The binder, a nanobody, covers a patch of tRNA 5-hydroxyuridine methyltransferase where helices, strands and loops meet, mixing charged, polar and hydrophobic side chains. All structures and outcomes here come from a prediction model, and real binding may differ.

Target sequence: MIENFKNSSEYVQNLFKIENEVIKIVEKESLDDNVPIITREVLNYMIFEAKRIKAKNILEIGTATGFSGFFLGSIANENGGMLTTIEIDEKRYEKAVENFKKAKIFDKNNLILGNALEEIPKLNVENKYDFIFIDASKGQYKNFFEMSYKHLSDNGTIFIDNIMFRGIVAEKEENIPKRYKTIVKRLKEFIVELNEKYNFILLPFGDGVGIVRKQLI

Starting nanobody: EVQLQASGGGLVQAGGSLRLSCAASGRSAYYNFMAWFRQAPGKEREFVTAINYSGTNKSYTDSVKGRFTISRDNAKNTVYLEMNSLKPEDTAVYYCATPRSFFPEQLRSPKFYDYWGQGTQVTVSS

Predicted structure:
């Protein structure tokens, strides 16, 4: 077992270098504004997986400022497809649009302002995604997952960030803050369902990562 | 939501010219991509042309290439279609449309477009 997990995570984070100057600024501004963006070690793993499967069409739930979307969109574009990314917050959406224009990928991807619970059902049923990234309201993860799974390609992957709520789901019941009890209960039930019914792995790094794949065994 | 208003249609003799406009209002969806389709009586809607947000990627159906030019003014949220050397077979109702999202291979299929203008009639007489 890794005894110094915090230092190990920081070590891994520092190995991943962001080379695009626009995106370096996006990361800094997002962190300075307390926008919840994916951490670098989780981002690096996500990119590795999306590249490994040569993801062509990618769905992202939770655009935020476009930080993760830049990488997912670039991967999709290199493989001849597009990112579709959905953001409910208008201010964050407008910032993501600005950032995608600066990074010259706005014309190559689909940015949607709206509630993903309403927007995903409006996607054409024929649209299948090779990679689906869920990074939005944790209270809705089960709903986002079920809608996303209907649009998952046969060899596709669903990548869920912060599924362990920074590890709080693993705390003893008496140690869970009162304000978090409902969300933790929902996440625990969701994790159990994923583990029982799907080809699922739960990884205890970053804020907790869940991965689901269709498997034909 | 997104609303599209197409205008500029009319009656013109073969060899003539028309300029269509499509003004968009509402949120965000029209930032990505805008297209013109047309529908002649008794036929299905067919793709005419499309333009991306920056104007750097334009697509035309073969029958209009060299005669039709698509452009856009993003400050006015308006897309234009300049139609030159018009032929009787160009007679149709012209619709502008924009998708909520699409894949590149879906560009020419009307079923992947979510928002449609009312249409404007273009009639080209012999």
């Amino acid at each position: 077992m890794i005894e110094n997990f915090k230092n190990s995570s920081e070590y891994v984070q520092n190995l991943f270098k962001i080379e695009n100057e626009v995106i370096k600024i996006v990361e800094k501004e997002s962190l300075d504004d307390n926008v919840p963006i994916i951490t670098r070690e989780v981002l690096n793993y996500m990119i590795f997986e999306a590249k490994r499967i040569k993801a062509k069409n990618i769905l992202e739930i939770g655009t935020a400022t476009g930080f993760s979307g830049f990488f997912l969109g670039s991967i999709a574009n290199e493989n001849g497809g597009m990112l579709t990314t959905i953001e409910i917050d208008e201010k964050r959406y407008e910032k993501a649009v600005e950032n995608f224009k600066k990074a010259k990928i706005f014309d190559k991807n689909n940015l949607i302002l709206g509630n993903a619970l309403e927007e995903i059902p409006k996607l054409n049923v024929e649209n299948k995604y090779d990679f689906i990234f869920i990074d939005a309201s944790k209270g809705q993860y089960k709903n986002f997952f079920e809608m996303s799974y209907k649009h998952l390609s046969d060899n596709g992957t669903i990548f869920i960030d912060n599924i362990m709520f920074r590890g709080i789901v693993a705390e003893k019941e008496e140690n869970i803050p009162k304000r978090y009890k409902t969300i933790v209960k929902r996440l625990k039930e969701f994790i159990v369902e994923l583990n029982e019914k799907y080809n699922f792995i739960l990884l205890p790094f970053g804020d907790g990562v869940g991965i689901v794949r269709k498997q034909l065994i | 939501e997104v609303q599209l208003q197409a205008s500029g249609g009319g009656l013109v003799q073969a060899g003539g010219s028309l300029r269509l406009s499509c003004a968009a209002s509402g949120r965000s969806a029209y930032y990505n991509f805008m297209a013109w389709f047309r529908q002649a009586p008794g036929k299905e809607r067919e793709f005419v042309t499309a333009i991306n947000y920056s104007g750097t990627n334009k697509s035309y159906t073969d029958s209009v290439k060299g005669r039709f030019t698509i452009s856009r003014d993003n400050a006015k949220n308006t897309v234009y279609l300049e139609m030159n050397s018009l032929k009787p077979e160009d007679t149709a109702v012209y619709y502008c449309a924009t998708p909520r999202s699409f894949f590149p291979e879906q560009l020419r299929s009307p079923k992947f477009y979510d928002y449609w203008g009312q249409g404007t009639q273009v009639t080209v007489s012999s």

Residues are numbered sequentially along each chain, without an antibody numbering scheme. Each step makes swaps in the working design, the best nanobody so far.

## Step 1: CDR3

F103S + K111F is predicted to diminish binding sharply. Binder F103 lies against target N57, N127 and Y129, and binder K111 forms a salt bridge with target E126. The swaps remove a broad ring and a charge, and the model no longer places the nanobody reliably. The starting design stays.

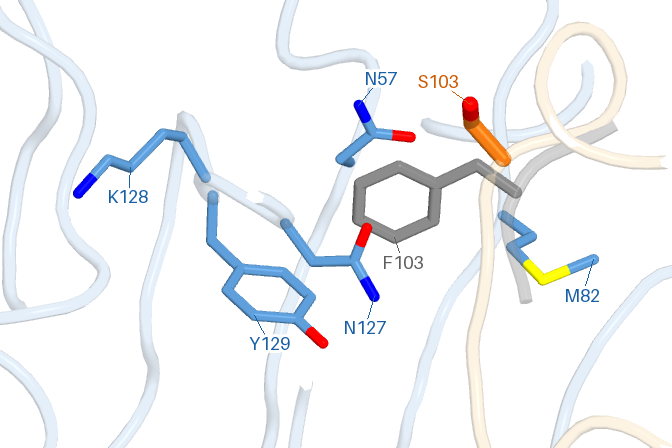
F103S near target N57, M82, N127 and Y129, with the old side chain gray, the new one orange and target residues blue. Dashes in these pictures mark polar contacts in a single prediction; the description keeps to bonds found in a majority of the models.

## Step 2: CDR1 and CDR2

Y31R + T56S leaves predicted binding about the same. The arginine reaches target V97 and F106, where the tyrosine has no stable contact, and either residue at 56 only grazes target D107. Binder N52 loses its hydrogen bond to D107, perhaps offsetting the gain. Neither swap is kept.

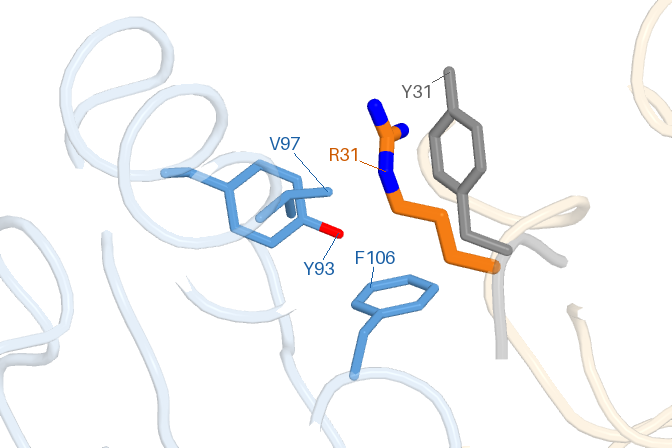
Y31R near target Y93, V97 and F106.

## Step 3: CDR2 and CDR3

With Y53R + K111Y, binding is predicted to diminish greatly, and the pair is dropped. Binder Y53 rests on target F106 and K101, hydrogen bonding to the latter. Arginine may be repelled by that lysine, while K111Y gives up the salt bridge to target E126. No dependable pose emerges to distinguish these explanations.

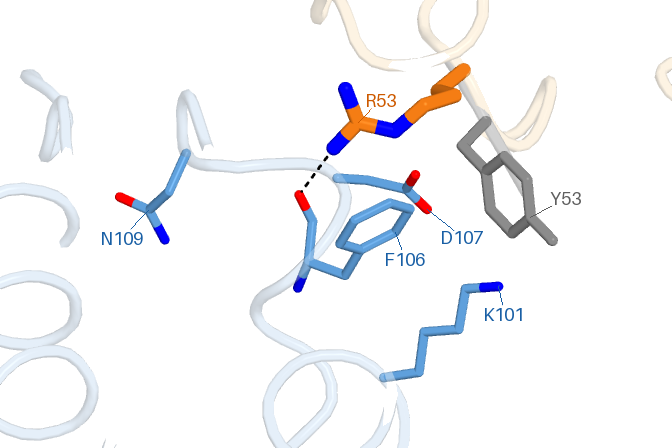
Y53R near target K101, F106 and D107.

## Step 4: CDR1 and CDR3

Y31W + F102W is expected to diminish binding severely and is discarded. Position 31 still finds no lasting partner. Binder W102 packs against target M82 and N110 and hydrogen bonds to N110, but the earlier backbone bond is gone, as is binder S101's packing there. The larger ring may displace the loop.

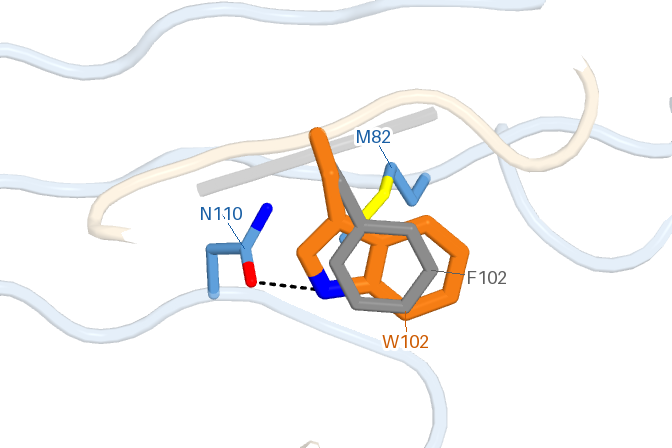
F102W beside target M82 and N110.

## Step 5: CDR3

A steep drop in binding is predicted for F102T + F112L, so the starting design remains. Binder F102 bonds to target N110 through its backbone, and binder F112 lies on target N124. With both rings replaced, the pose is too uncertain to show which swap matters.

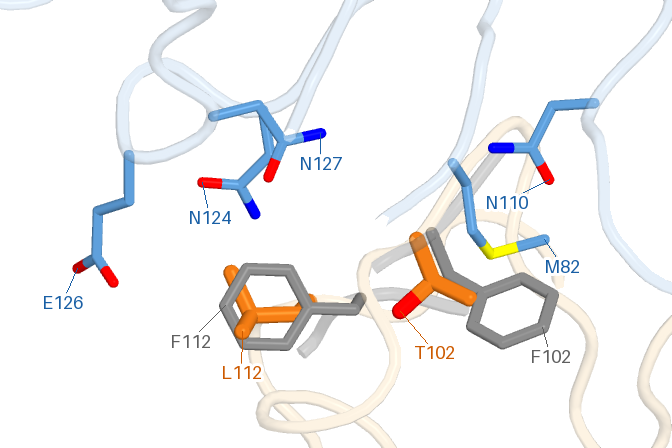
F102T + F112L near target M82, N110, N124 and E126.

## Step 6: CDR1 and CDR3

A29S + S101A is predicted to boost binding and becomes the working design. Binder S29 meets target Y93, a contact alanine lacks. Binder A101 packs against target N110 as serine does, suggesting that the hydroxyl is dispensable. The gain comes despite binder N52 losing its hydrogen bond to target D107, and cannot be assigned to either swap alone.

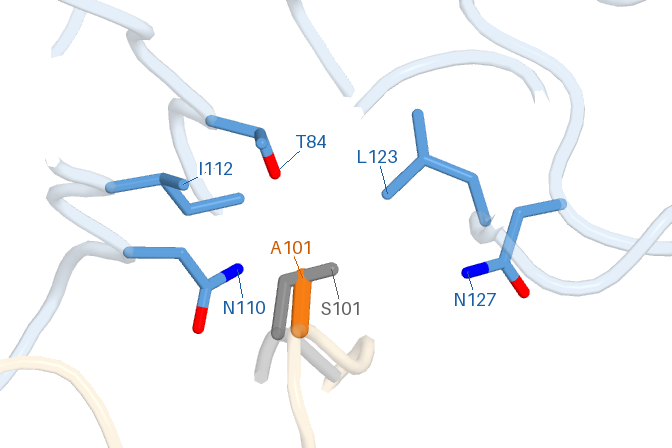
S101A near target T84, N110 and I112.

## Step 7: CDR1 and CDR2

S29M + Y53L is predicted to diminish binding markedly and is not kept. The longer methionine hardly reaches target Y93. Leucine retains tyrosine's contact with target F106 but loses K101, possibly because a flat ring spans the two better.

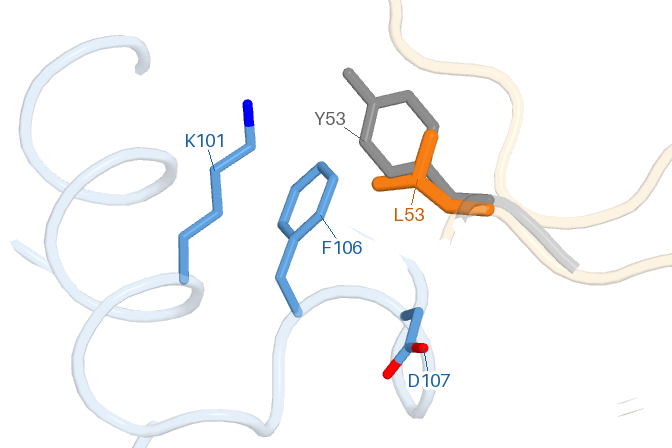
Y53L near target K101, F106 and D107.

## Step 8: CDR2 and CDR3

The model expects S54D + F112V to diminish binding, and both are dropped. Binder S54 hydrogen bonds to target D107 through backbone and side chain, whereas aspartate brings a probably repulsive negative charge. Valine only brushes target N124, where phenylalanine covers N124 and E126. New salt bridges from binder R27 to target E90 and E94 evidently do not compensate.

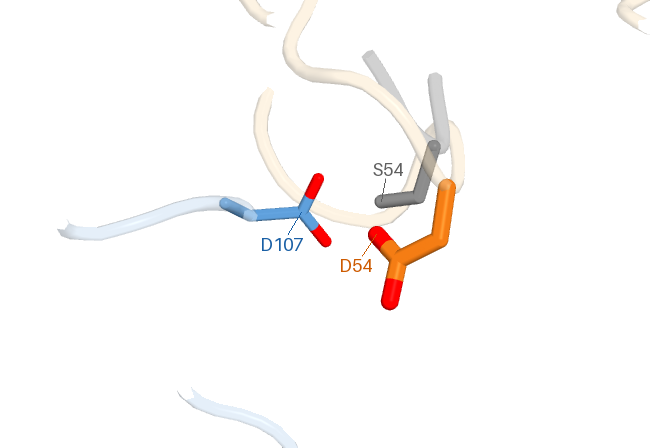
S54D beside target D107.

## Step 9: CDR3

F103R + P104I is also predicted to diminish binding, leaving the working design unchanged. Arginine keeps target N57 and N127 and bonds to the K128 backbone, but gives up packing against K128 and Y129. Isoleucine scarcely meets target M82, whereas proline fits against both G81 and M82. The original rings probably match this surface more closely.

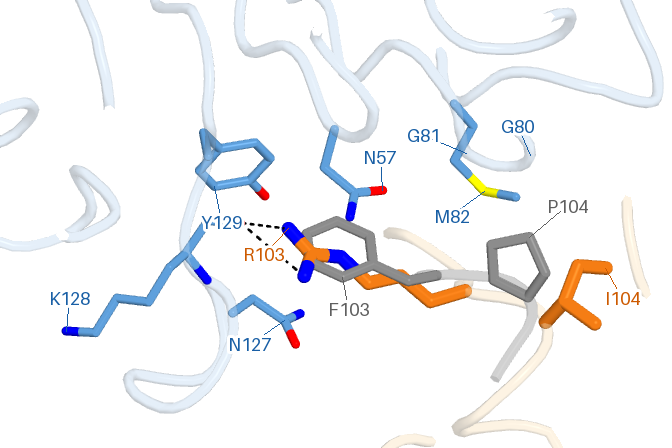
F103R + P104I near target N57, G81, M82, N127, K128 and Y129.

## Step 10: CDR3

For A101P + F112L, the prediction is greatly diminished binding, and the pair is set aside. Proline may distort the backbone beside target N110, and leucine replaces the ring covering target N124 and E126. Without a reliable pose, both explanations are tentative.

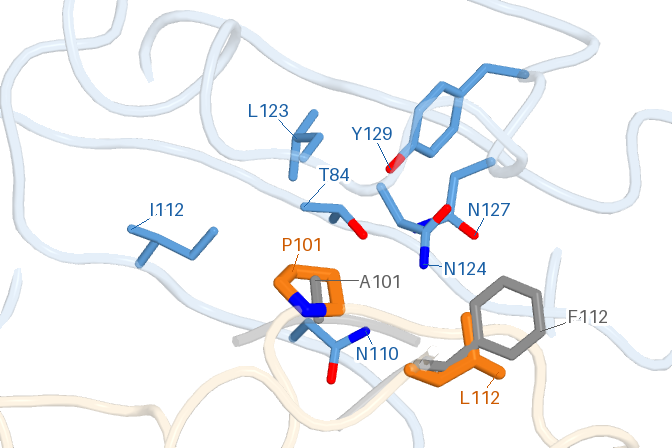
A101P + F112L near target N110, I112, N124 and N127.

## Step 11: CDR1 and CDR3

R27Y + F112L is predicted to diminish binding sharply and is discarded. Binder R27 only skims target L113 beforehand, and the variant has no settled pose. Every pair containing F112L has lost its pose, which casts suspicion on leucine, though it is never tested alone.

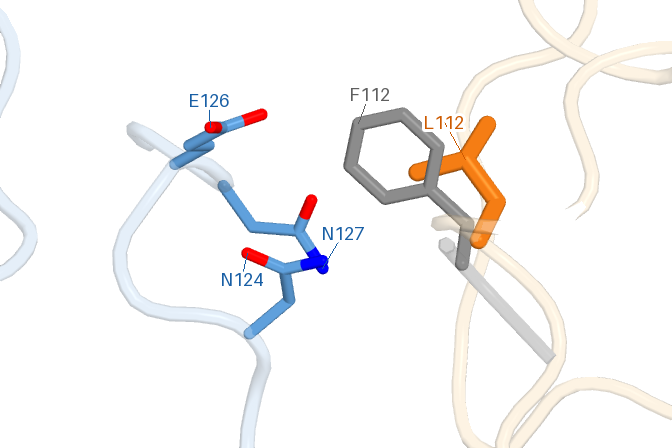
F112L near target N124, E126 and N127.

## Step 12: CDR1 and CDR3

Binding is predicted to diminish with F33L + F112Y, so neither is adopted. Leucine loses binder F33's faint contact with target D107. Tyrosine stays on target N124 and trades packing against E126 for a hydrogen bond. These small changes do not clearly explain the decline.

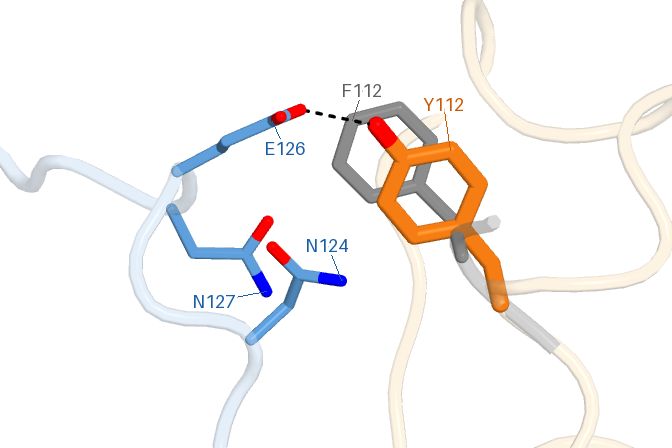
F112Y near target N124, E126 and N127.

## Step 13: CDR2

N52T + S54F is predicted to boost binding, and both swaps enter the working design. Threonine packs against and hydrogen bonds to target D107, which asparagine hardly touches by this stage. Binder F54 gives up serine's side-chain bond but keeps the backbone bond to D107 and covers target K101, F106 and D107. Binder T56 also gains bonds to D107, and binder R27 replaces R100 in the salt bridge to target E119. Added packing around a well-bonded aspartate plausibly explains the gain.

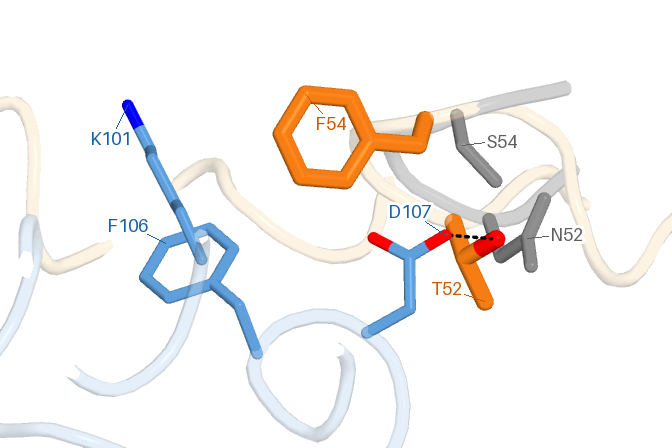
N52T + S54F near target K101, F106 and D107.

## Step 14: CDR2 and CDR3

F54H + Q106Y is expected to diminish binding and is not retained. The smaller, more polar histidine holds target K101 and D107 but loses F106. At binder position 106, a hydrogen bond to target N127 gives way to one with the E126 backbone, and binder F103 slips off target K128. Lost hydrophobic contact may contribute.

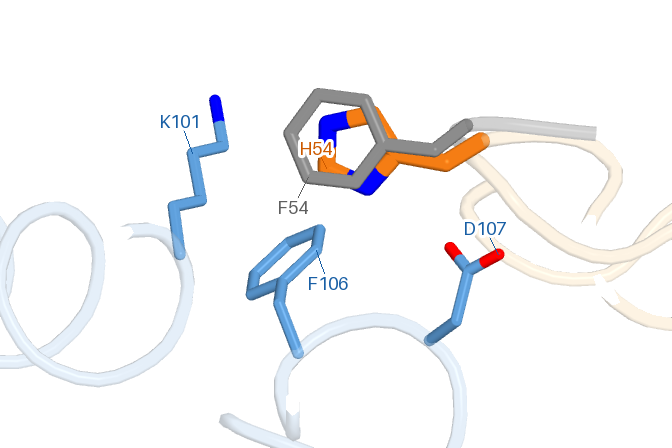
F54H near target K101, F106 and D107.

## Step 15: CDR3

The model predicts that F102L + F112G boosts binding, and the pair is carried forward. Leucine preserves the backbone bond to target N110 and adds hydrophobic packing against M82. Glycine abandons target N124 and E126, and binder K111 loses its salt bridge, so these contacts appear dispensable here. Binder E105 gains a salt bridge to target K56 and a hydrogen bond to N57, perhaps because the loop settles differently.

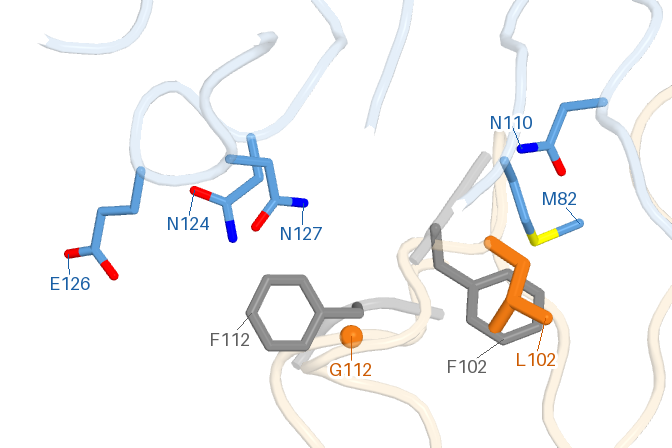
F102L + F112G near target M82, N110, N124 and E126.

## Step 16: CDR1 and CDR3

F33Y + F103R is predicted to diminish binding heavily and is rejected. Binder F33 now nestles among target M82, D107, N109 and N110, while binder F103 covers target N57, N127, K128 and Y129. Neither replacement holds a stable contact. An added hydroxyl and a flexible charged chain may both fit poorly, shifting the pose.

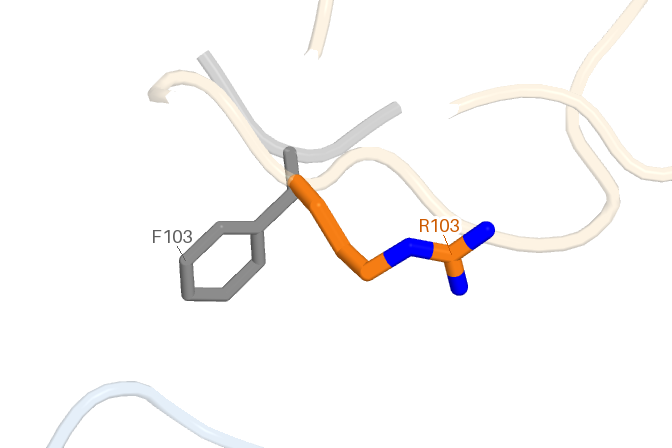
F103R with the old binder laid onto the new pose, where no target residue is close enough to be drawn.

## The final design

The best design comes from step 15 and carries A29S + N52T + S54F + S101A + F102L + F112G. Its modelled interface is confident, and it is predicted to bind far better than the start.

Final nanobody: EVQLQASGGGLVQAGGSLRLSCAASGRSSYYNFMAWFRQAPGKEREFVTAITYFGTNKSYTDSVKGRFTISRDNAKNTVYLEMNSLKPEDTAVYYCATPRALFPEQLRSPKGYDYWGQGTQVTVSS

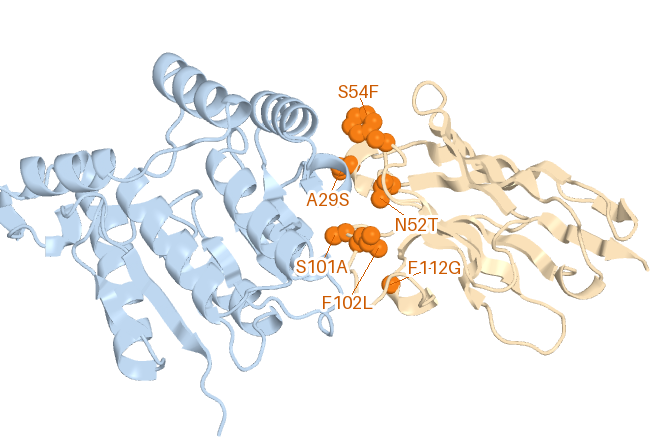
The final complex, with the target pale blue, the binder pale orange and side chains that differ from the start as orange spheres.

## What the target wants

Since all swaps come in pairs, preferences at single positions are inferences. In CDR2, the predictions favor threonines at 52 and 56 hydrogen bonding to target D107, with Y53 and F54 laying aromatic rings on target F106. In CDR1, they favor F33 between target M82 and D107, serine at 29, and R27 pairing with target E119.

In CDR3, they favor alanine at 101 and a medium hydrophobic residue at 102 that reaches target M82 while keeping the backbone bond to N110. Binder F103 covers target N57 and N127 to Y129, P104 fits against target G81 and M82, and acidic E105 meets target K56. Position 112 needs no side chain, at least alongside L102.

The predictions argue against an acidic residue at 54, replacing the rings at 33, 53 or 103, proline at 101, tryptophan or threonine at 102, and leucine at 112.